# Editing a nanobody against an MgtE intracellular domain

A glutamate sits on one helix of this target with leucines close by, so a binder meets negative charge and hydrocarbon side by side. The target is a protein from Pseudomonadota containing the intracellular domain of the magnesium transporter MgtE, and the binder is a nanobody. Nothing here is measured at the bench: structures and binding effects alike are computational predictions.

Target sequence: MTEVEVKKTQESLQDRLAQVVELLQRQRVVEDLTHRQEGHHHDRVENLVHRQNLVELQRKLDDLHSADVAYILEALPLEERLTVWQLVKAERDGDILLEVSDSVRETLIADMDDHELLAAAKEMDADELADLAPSCRETSSMS

Starting nanobody: DVQLQASGGGSVQAGGSLRLSCVASQNISTITNLGWYRQVPGSQRERVALILRALAKYAGSVEGRFTISRDNAKNSIYLQMNNLKPEDSAVYYCRAIRSGIYWGQGTQVTVSS

Predicted starting complex, target first:
């Protein structure tokens, strides 16, 4: 990959990361504005806006390649990372887990139950499973 | 750092209801990732319910029977459990995510057939 092609890829991923961060931050701004107002109707509007923002975020994640999702997960702090992780479709978990660093993988695996881990492992060959096994053991001992 | 205290567990017959409570030591109004997990001895903790900002998500085995909610004024998270089944028996833990993952000490739920 040439230097120009690498820069294009990084800039596009940075733009996608910025969009994800914006959708997460947009929810916080809406919450702040609606908390200053009283009334049951304001609570319903706030919930609808927050729900639509999360649906939009899910759609953007669905359209991203697993490596792009992994890049976003690497760049996010823990709270946002695990929020995004829970919005990603479960059938993509195995592909994404293979793309992330060991430290990020440990945080994602710690947030998965046994059914999700088994499903992800079924999509992997023996070499891929061997590469992930240390992360799984370390994560389960850290909680 | 967030300290969490779970309560509301107990023994109940199948088909019964329980309401779990989790009180935080600090203001939770800014925490957007809250949940309830459960664990049977010898197994890993499994996710039961999550609040992700304004979205509630549930494990398939409890959807329609359990409801997660929060009350920011009381610094509390709740899990309303209806139509309980023996397979729901476990220790239930509340969880909050900020700079780290914070767990409550757990509360035992036992459902008799």
């Amino acid at each position: 990959m040439t230097e120009v092609e690498v820069k294009k890829t990084q800039e596009s991923l940075q733009d996608r990361l910025a969009q994800v961060v914006e959708l997460l931050q947009r929810q916080r701004v809406v919450e702040d504005l609606t908390h200053r107002q009283e009334g049951h109707h304001h609570d319903r509007v706030e919930n609808l806006v927050h729900r639509q923002n999360l649906v939009e975020l899910q759609r953007k994640l669905d359209d991203l390649h697993s490596a792009d999702v992994a890049y976003i997960l690497e760049a996010l702090p823990l709270e946002e990372r695990l929020t995004v992780w829970q919005l990603v479709k479960a059938e993509r978990d195995g592909d994404i887990l293979l793309e992330v660093s060991d430290s990020v993988r440990e945080t994602l695996i710690a947030d998965m139950d046994d059914h999700e881990l088994l499903a992800a492992a079924k999509e992997m060959d023996a070499d891929e499973l061997a590469d992930l096994a240390p992360s799984c053991r370390e994560t389960s001992s850290m909680s | 750092d967030v300290q969490l205290q779970a309560s509301g567990g107990g023994s109940v017959q199948a088909g019964g209801s329980l309401r779990l409570s989790c009180v935080a030591s600090q203001n939770i109004s800014t925490i957007t990732n809250l949940g309830w997990y459960r664990q049977v001895p010898g197994s890993q903790r499994e996710r039961v319910a999550l609040i992700l900002r304004a979205l509630a998500k549930y494990a398939g085995s409890v959807e329609g029977r359990f409801t997660i909610s929060r009350d920011n004024a009381k610094n509390s998270i709740y899990l309303q459990m209806n139509n309980l089944k023996p397979e729901d028996s476990a220790v239930y833990y509340c969880r909050a995510i900020r700079s780290g993952i914070y767990w409550g000490q757990g509360t035992q739920v036992t459902v008799s057939s």

Numbering runs sequentially along each chain, with no antibody scheme. The glutamate is the target's E79, which initially hydrogen bonds to T32 in the binder's CDR1. CDR2 lies against target residues including L54, Q86 and L87, while CDR3 and the framework reach the acidic D111 and E116. Each design makes one edit to the parent, meaning the best sequence so far.

## 1. R98Y

In the modelled complex, the R98Y variant binds far less favorably than the parent. R98, in CDR3, only grazes the target's L78 and E79, yet with tyrosine there the binder has no reliable placement. Losing a positive charge near E79 may be the cost, even without a steady salt bridge in the parent. Arginine stays.

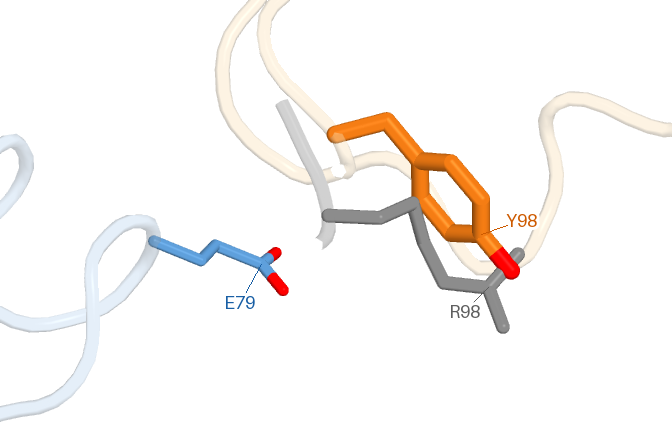
R98Y beside the target's E79, with the old side chain in gray, the new one in orange and target residues in blue. These views use one predicted model apiece and draw its polar contacts as dashes; the discussion ignores those that don't recur across predictions.

## 2. G100L

Set against the parent, G100L is predicted to be the weaker binder. G100, also in CDR3, brushes the target's L78. A leucine could in principle add hydrophobic contact there, but the variant cannot be positioned with confidence. Perhaps the loop needs glycine's backbone freedom or has no room for a side chain. The edit is dropped.

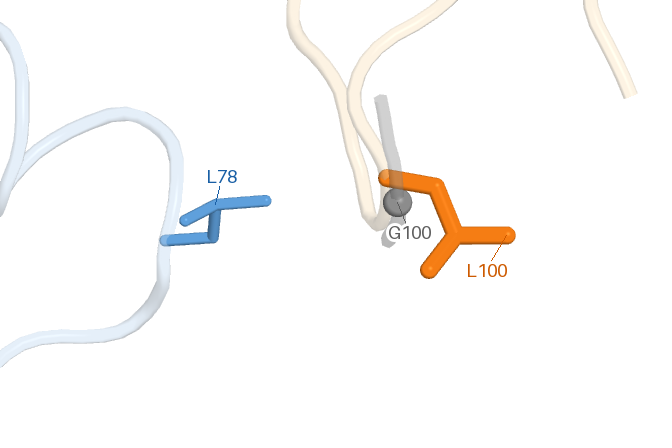
G100L with the target's L78.

## 3. S29G

For S29G, the predicted outcome is a gain of affinity. S29 in CDR1 has no consistent contact with the target, and G29 only skims the target's E31. The larger changes are elsewhere: the binder's T32 now rests against T83 and its R98 forms a salt bridge with E79, while its R53 loses its packing with L24. I suspect glycine lets the loop relax and the binder settle a little differently. S29G becomes the parent.

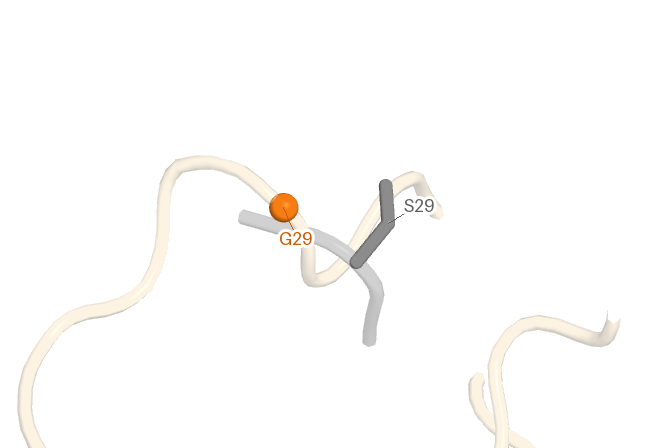
S29G, with no target residue near enough to be drawn.

## 4. L52Q

Consider L52Q, which sharply lowers the computed affinity. L52 in CDR2 lies against the target's Q86 and L87, and the glutamine variant finds no convincing pose. Glutamine is of similar size, but its amide needs hydrogen bonds that a leucine surface cannot supply. This looks like a hydrophobic contact worth keeping, and L52 remains.

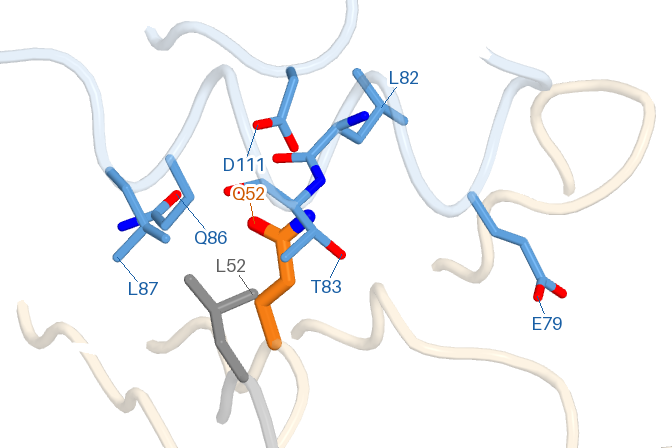
L52Q among the target's L82, T83, Q86 and L87.

## 5. N33V

The binder with N33V is expected to bind much less tightly than the parent. N33 in CDR1 makes only glancing contact with the target's E79, L82 and T83, but with valine the docking becomes uncertain. Valine removes the amide and branches close to the backbone, and either change could matter. Asparagine is retained.

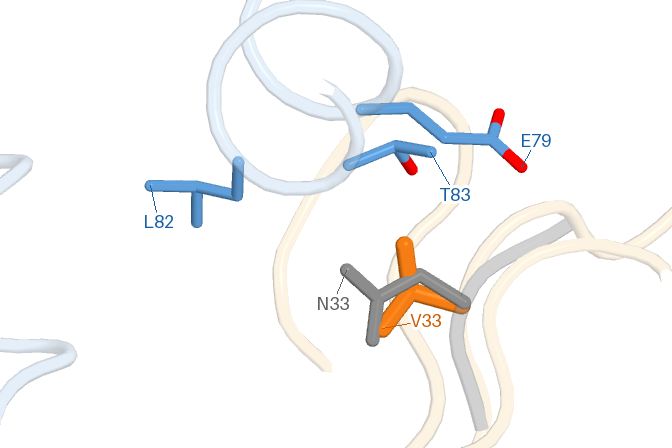
N33V laid onto the parent's pose, near the target's E79, L82 and T83.

## 6. T30G

The prediction marks T30G as affinity-reducing. T30 in CDR1 lightly touches the target's D32 and E79, and G30 is just as loosely associated with R28 and E79. Two residues along, however, the binder's T32 loses its contact with T83. The cost may therefore be indirect, through the way this parent's loop presents position 32. The edit is not taken up.

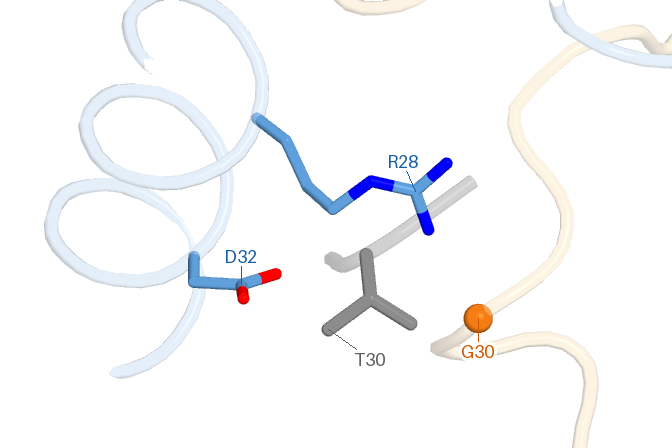
T30G with the target's R28 and D32.

## 7. L50F

Modelled with the target, the L50F variant binds far less favorably than the parent. L50 in CDR2 leans on the target's Q86, and phenylalanine leaves no trustworthy pose. Both side chains are hydrophobic, so shape is the likely problem: a broad, rigid ring may not fit where leucine does. L50 is kept.

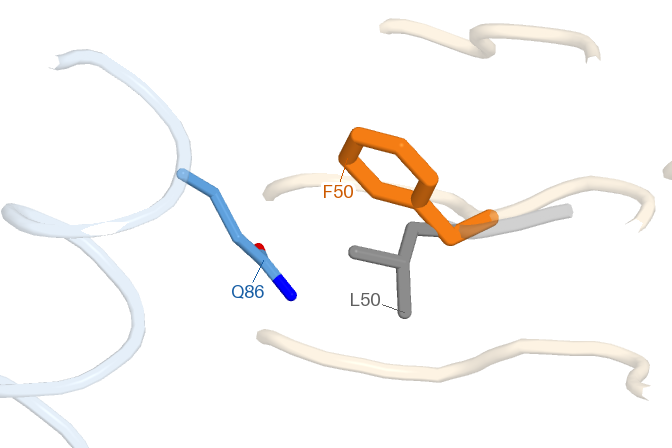
L50F next to the target's Q86.

## 8. L55W

Compared with the parent, L55W has inferior predicted binding. L55 in CDR2 sits against the target's L54. Tryptophan keeps that contact and extends to L87, and the binder's K57 gains a hydrogen bond to Q86. These contacts do not explain the loss, and they warn us that touching more of the target need not mean fitting it better. Leucine stays.

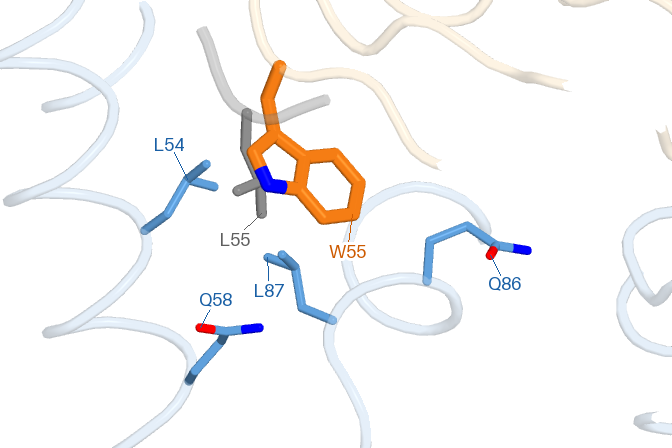
W55 from the L55W edit, with the target's L54, Q58, Q86 and L87.

## 9. I31Q

With I31Q, the prediction is a large loss of affinity. I31 in CDR1 has only a faint contact with the target's E79, yet the glutamine variant cannot be placed reliably. So little contact hardly accounts for the result. The isoleucine may instead support the loop's own fold, which a flexible polar chain would do poorly. The parent is unchanged.

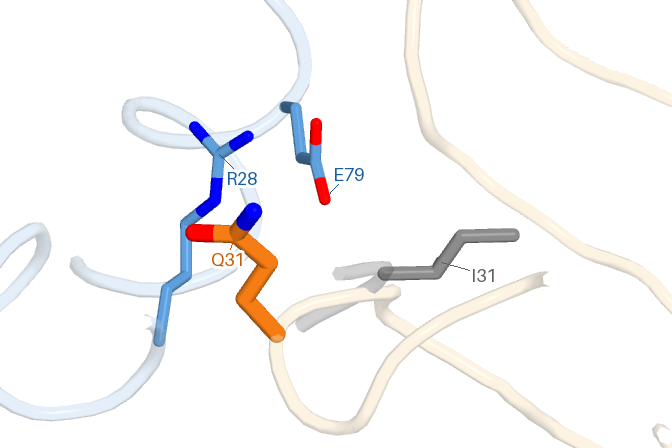
I31Q laid onto the parent's pose, with the target's R28 and E79.

## 10. R95L

Take R95L: relative to the parent, modelled affinity falls steeply. R95 in CDR3 forms a salt bridge with the target's D111, and with leucine no well-defined complex emerges. Leucine is shorter and uncharged, so it cannot pair with the carboxylate. I read this bridge as an anchor of the interface, and R95 is retained.

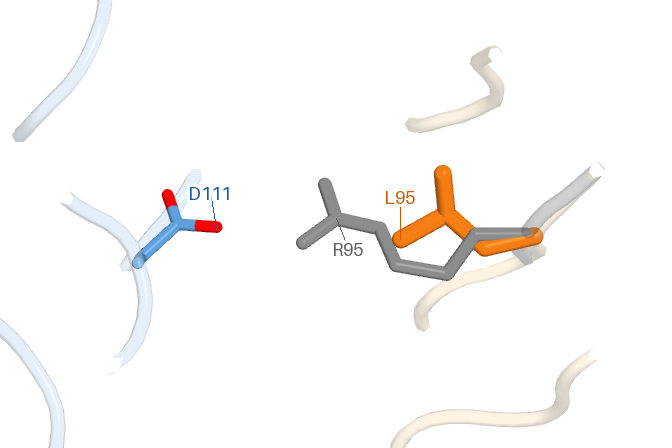
R95L laid onto the parent's pose, beside the target's D111.

## 11. I97V

The I97V binder is predicted to hold the target more tightly than the parent does. I97 in CDR3 nestles against the target's L78, E79 and L82, and valine keeps those same partners. The contacts alone do not explain the gain. Valine preserves the branched hydrophobic shape with one carbon fewer, which may ease a snug fit. I97V joins S29G in the parent.

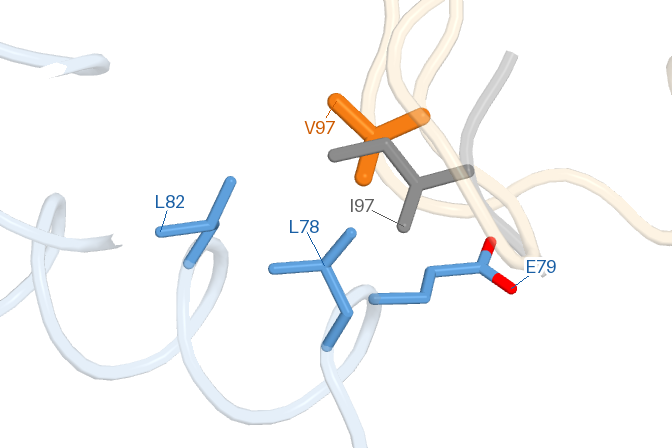
I97V against the target's L78, E79 and L82.

## 12. I31R

I31R is computed to be strongly affinity-reducing. The parent's I31 is still only at the fringe of the target's E79. Arginine might seem a natural partner for that glutamate, but the variant has no dependable pose. Glutamine fares similarly here, so the simplest inference is that the loop needs a compact hydrophobic residue at this position. I31 remains.

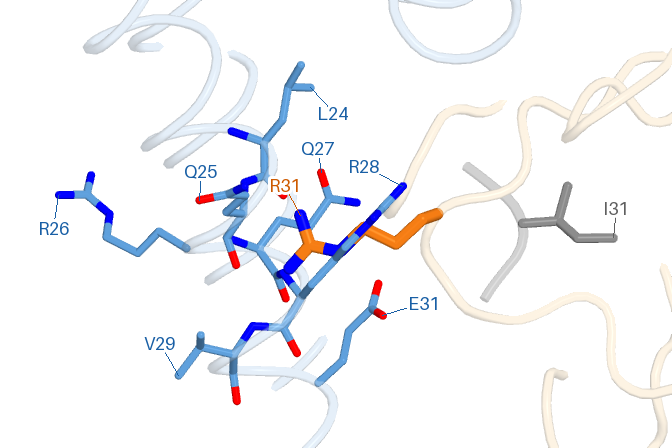
I31R laid onto the parent's pose, near target residues including L24, Q27, R28 and E31.

## 13. T32I

In the computed complex, the T32I variant binds far more favorably than the parent. T32 in CDR1 hydrogen bonds through its backbone to the target's E79 and lies against E79 and T83. Isoleucine preserves all of this and also reaches E80.

The backbone bond needs no hydroxyl, so the side chain is free to change. Isoleucine keeps threonine's branching and adds hydrocarbon, which probably covers the aliphatic stems of the glutamates and the methyl of T83 more fully. Acidic residues can offer useful nonpolar surface. T32I is carried forward.

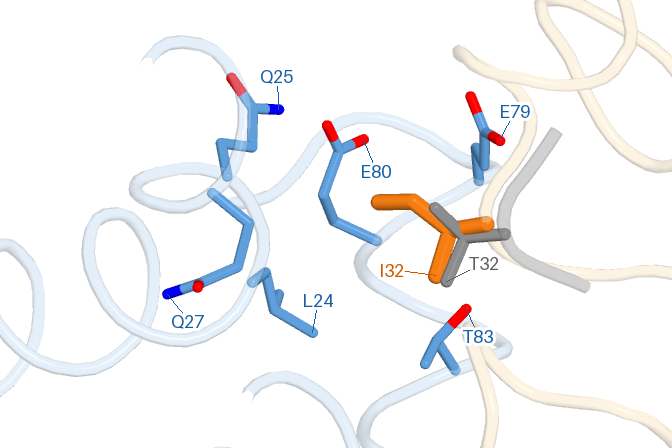
T32I with the target's E79, E80 and T83.

## 14. T30G

Set against the present parent, T30G is about indistinguishable in predicted binding. Threonine and glycine alike only brush the target's E79. The same edit is unfavorable in design 6, but the parent has since acquired I97V and T32I. Possibly I32 holds its place with less help from its neighbor, though the two edits' contributions are not separated here. With no gain, T30 stays.

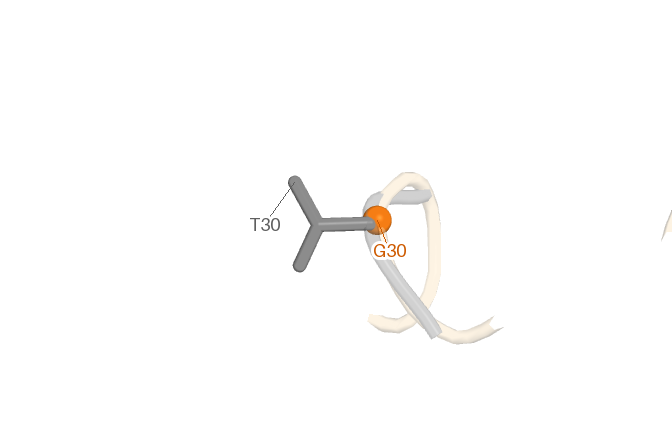
T30G, with no target residue close enough to appear.

## 15. N33Y

For N33Y, the predicted outcome is a large loss of affinity. In this parent, N33 hydrogen bonds to the target's T83, and with tyrosine the binder's placement is unresolved. Tyrosine can form hydrogen bonds too, but its hydroxyl sits at the far end of a bulky ring. Together with N33V, this suggests that the position needs both small size and a polar group near the backbone. N33 is kept.

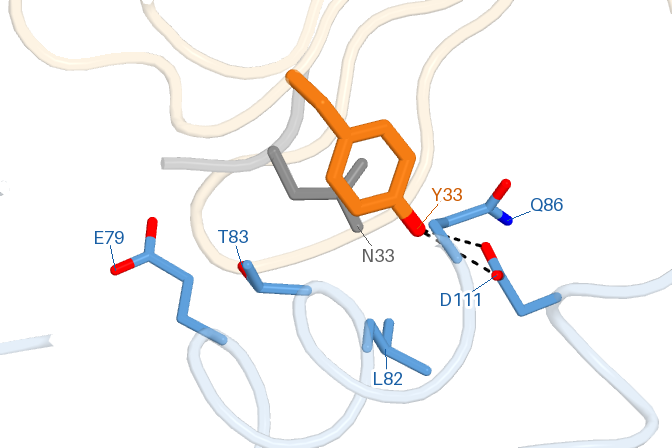
N33Y among the target's E79, L82, T83, Q86 and D111.

## 16. R53Q

Consider R53Q, which leaves the modelled affinity about where it is. R53 in CDR2 hydrogen bonds to the backbone of the target's L24 and rests against H50, whereas glutamine lies against Q27 instead. Either the arginine's contacts contribute little or the new one compensates. The parent keeps R53.

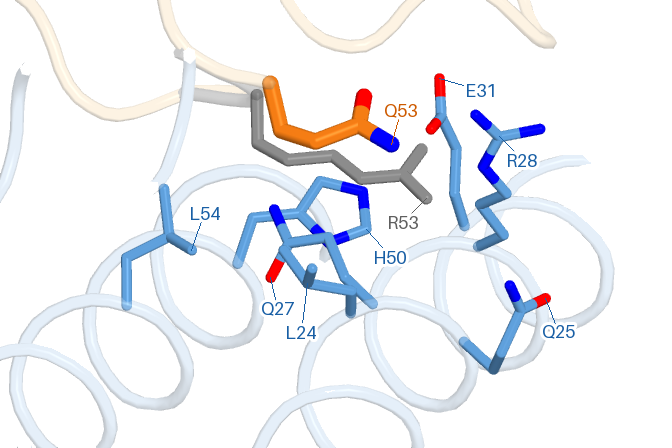
R53Q with target residues including L24, Q27, R28 and H50.

## What the target wants

The best design carries S29G, I97V and T32I. It has a confidently modelled interface and is predicted to bind far better than the starting nanobody.

Final nanobody: DVQLQASGGGSVQAGGSLRLSCVASQNIGTIINLGWYRQVPGSQRERVALILRALAKYAGSVEGRFTISRDNAKNSIYLQMNNLKPEDSAVYYCRAVRSGIYWGQGTQVTVSS

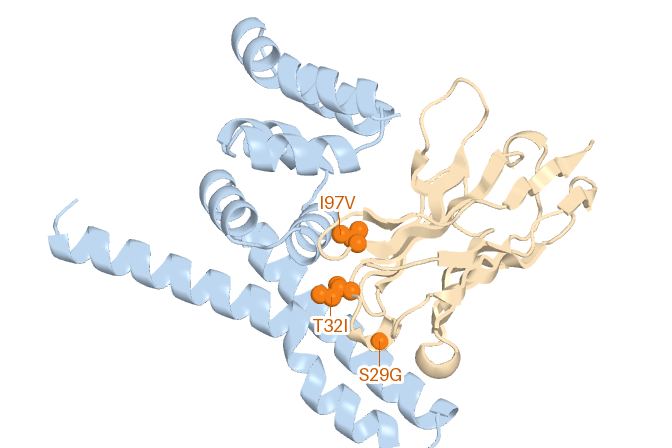
The whole final complex, with the target in pale blue, the binder in pale orange and the side chains that differ from the start as orange spheres.

The predictions favor a close fit around the target's E79 helix. The binder's I32 hydrogen bonds to E79 through its backbone and covers E79, E80 and T83 with its side chain, while the small, branched V97 meets L78, E79 and L82. N33 supplies a short polar link to T83. Behind these contacts, CDR1 does best with glycine at 29 and isoleucine at 31, and CDR3 with glycine at 100.

They also favor arginines facing the target's acids, with R98 at E79 and R95 at D111. The binder's Y37 and R47 also bond to D111, R47 pairs with E116, and K57 bonds to the backbone of Q86, although no edit tests these three. In CDR2, leucine is the preferred residue among those tried at 50, 52 and 55, facing the target's Q86, T83 and L87, and R51 and L54, respectively. Position 53 accepts glutamine, and position 30 accepts glycine in the later parent.

On these predictions, avoid aromatic rings at 33, 50, 55 and 98, long polar side chains at 31 and 52, and the loss of the charge at 95 or the amide at 33. Treat lightly contacting loop residues with care, since several appear to matter far more than their contacts suggest.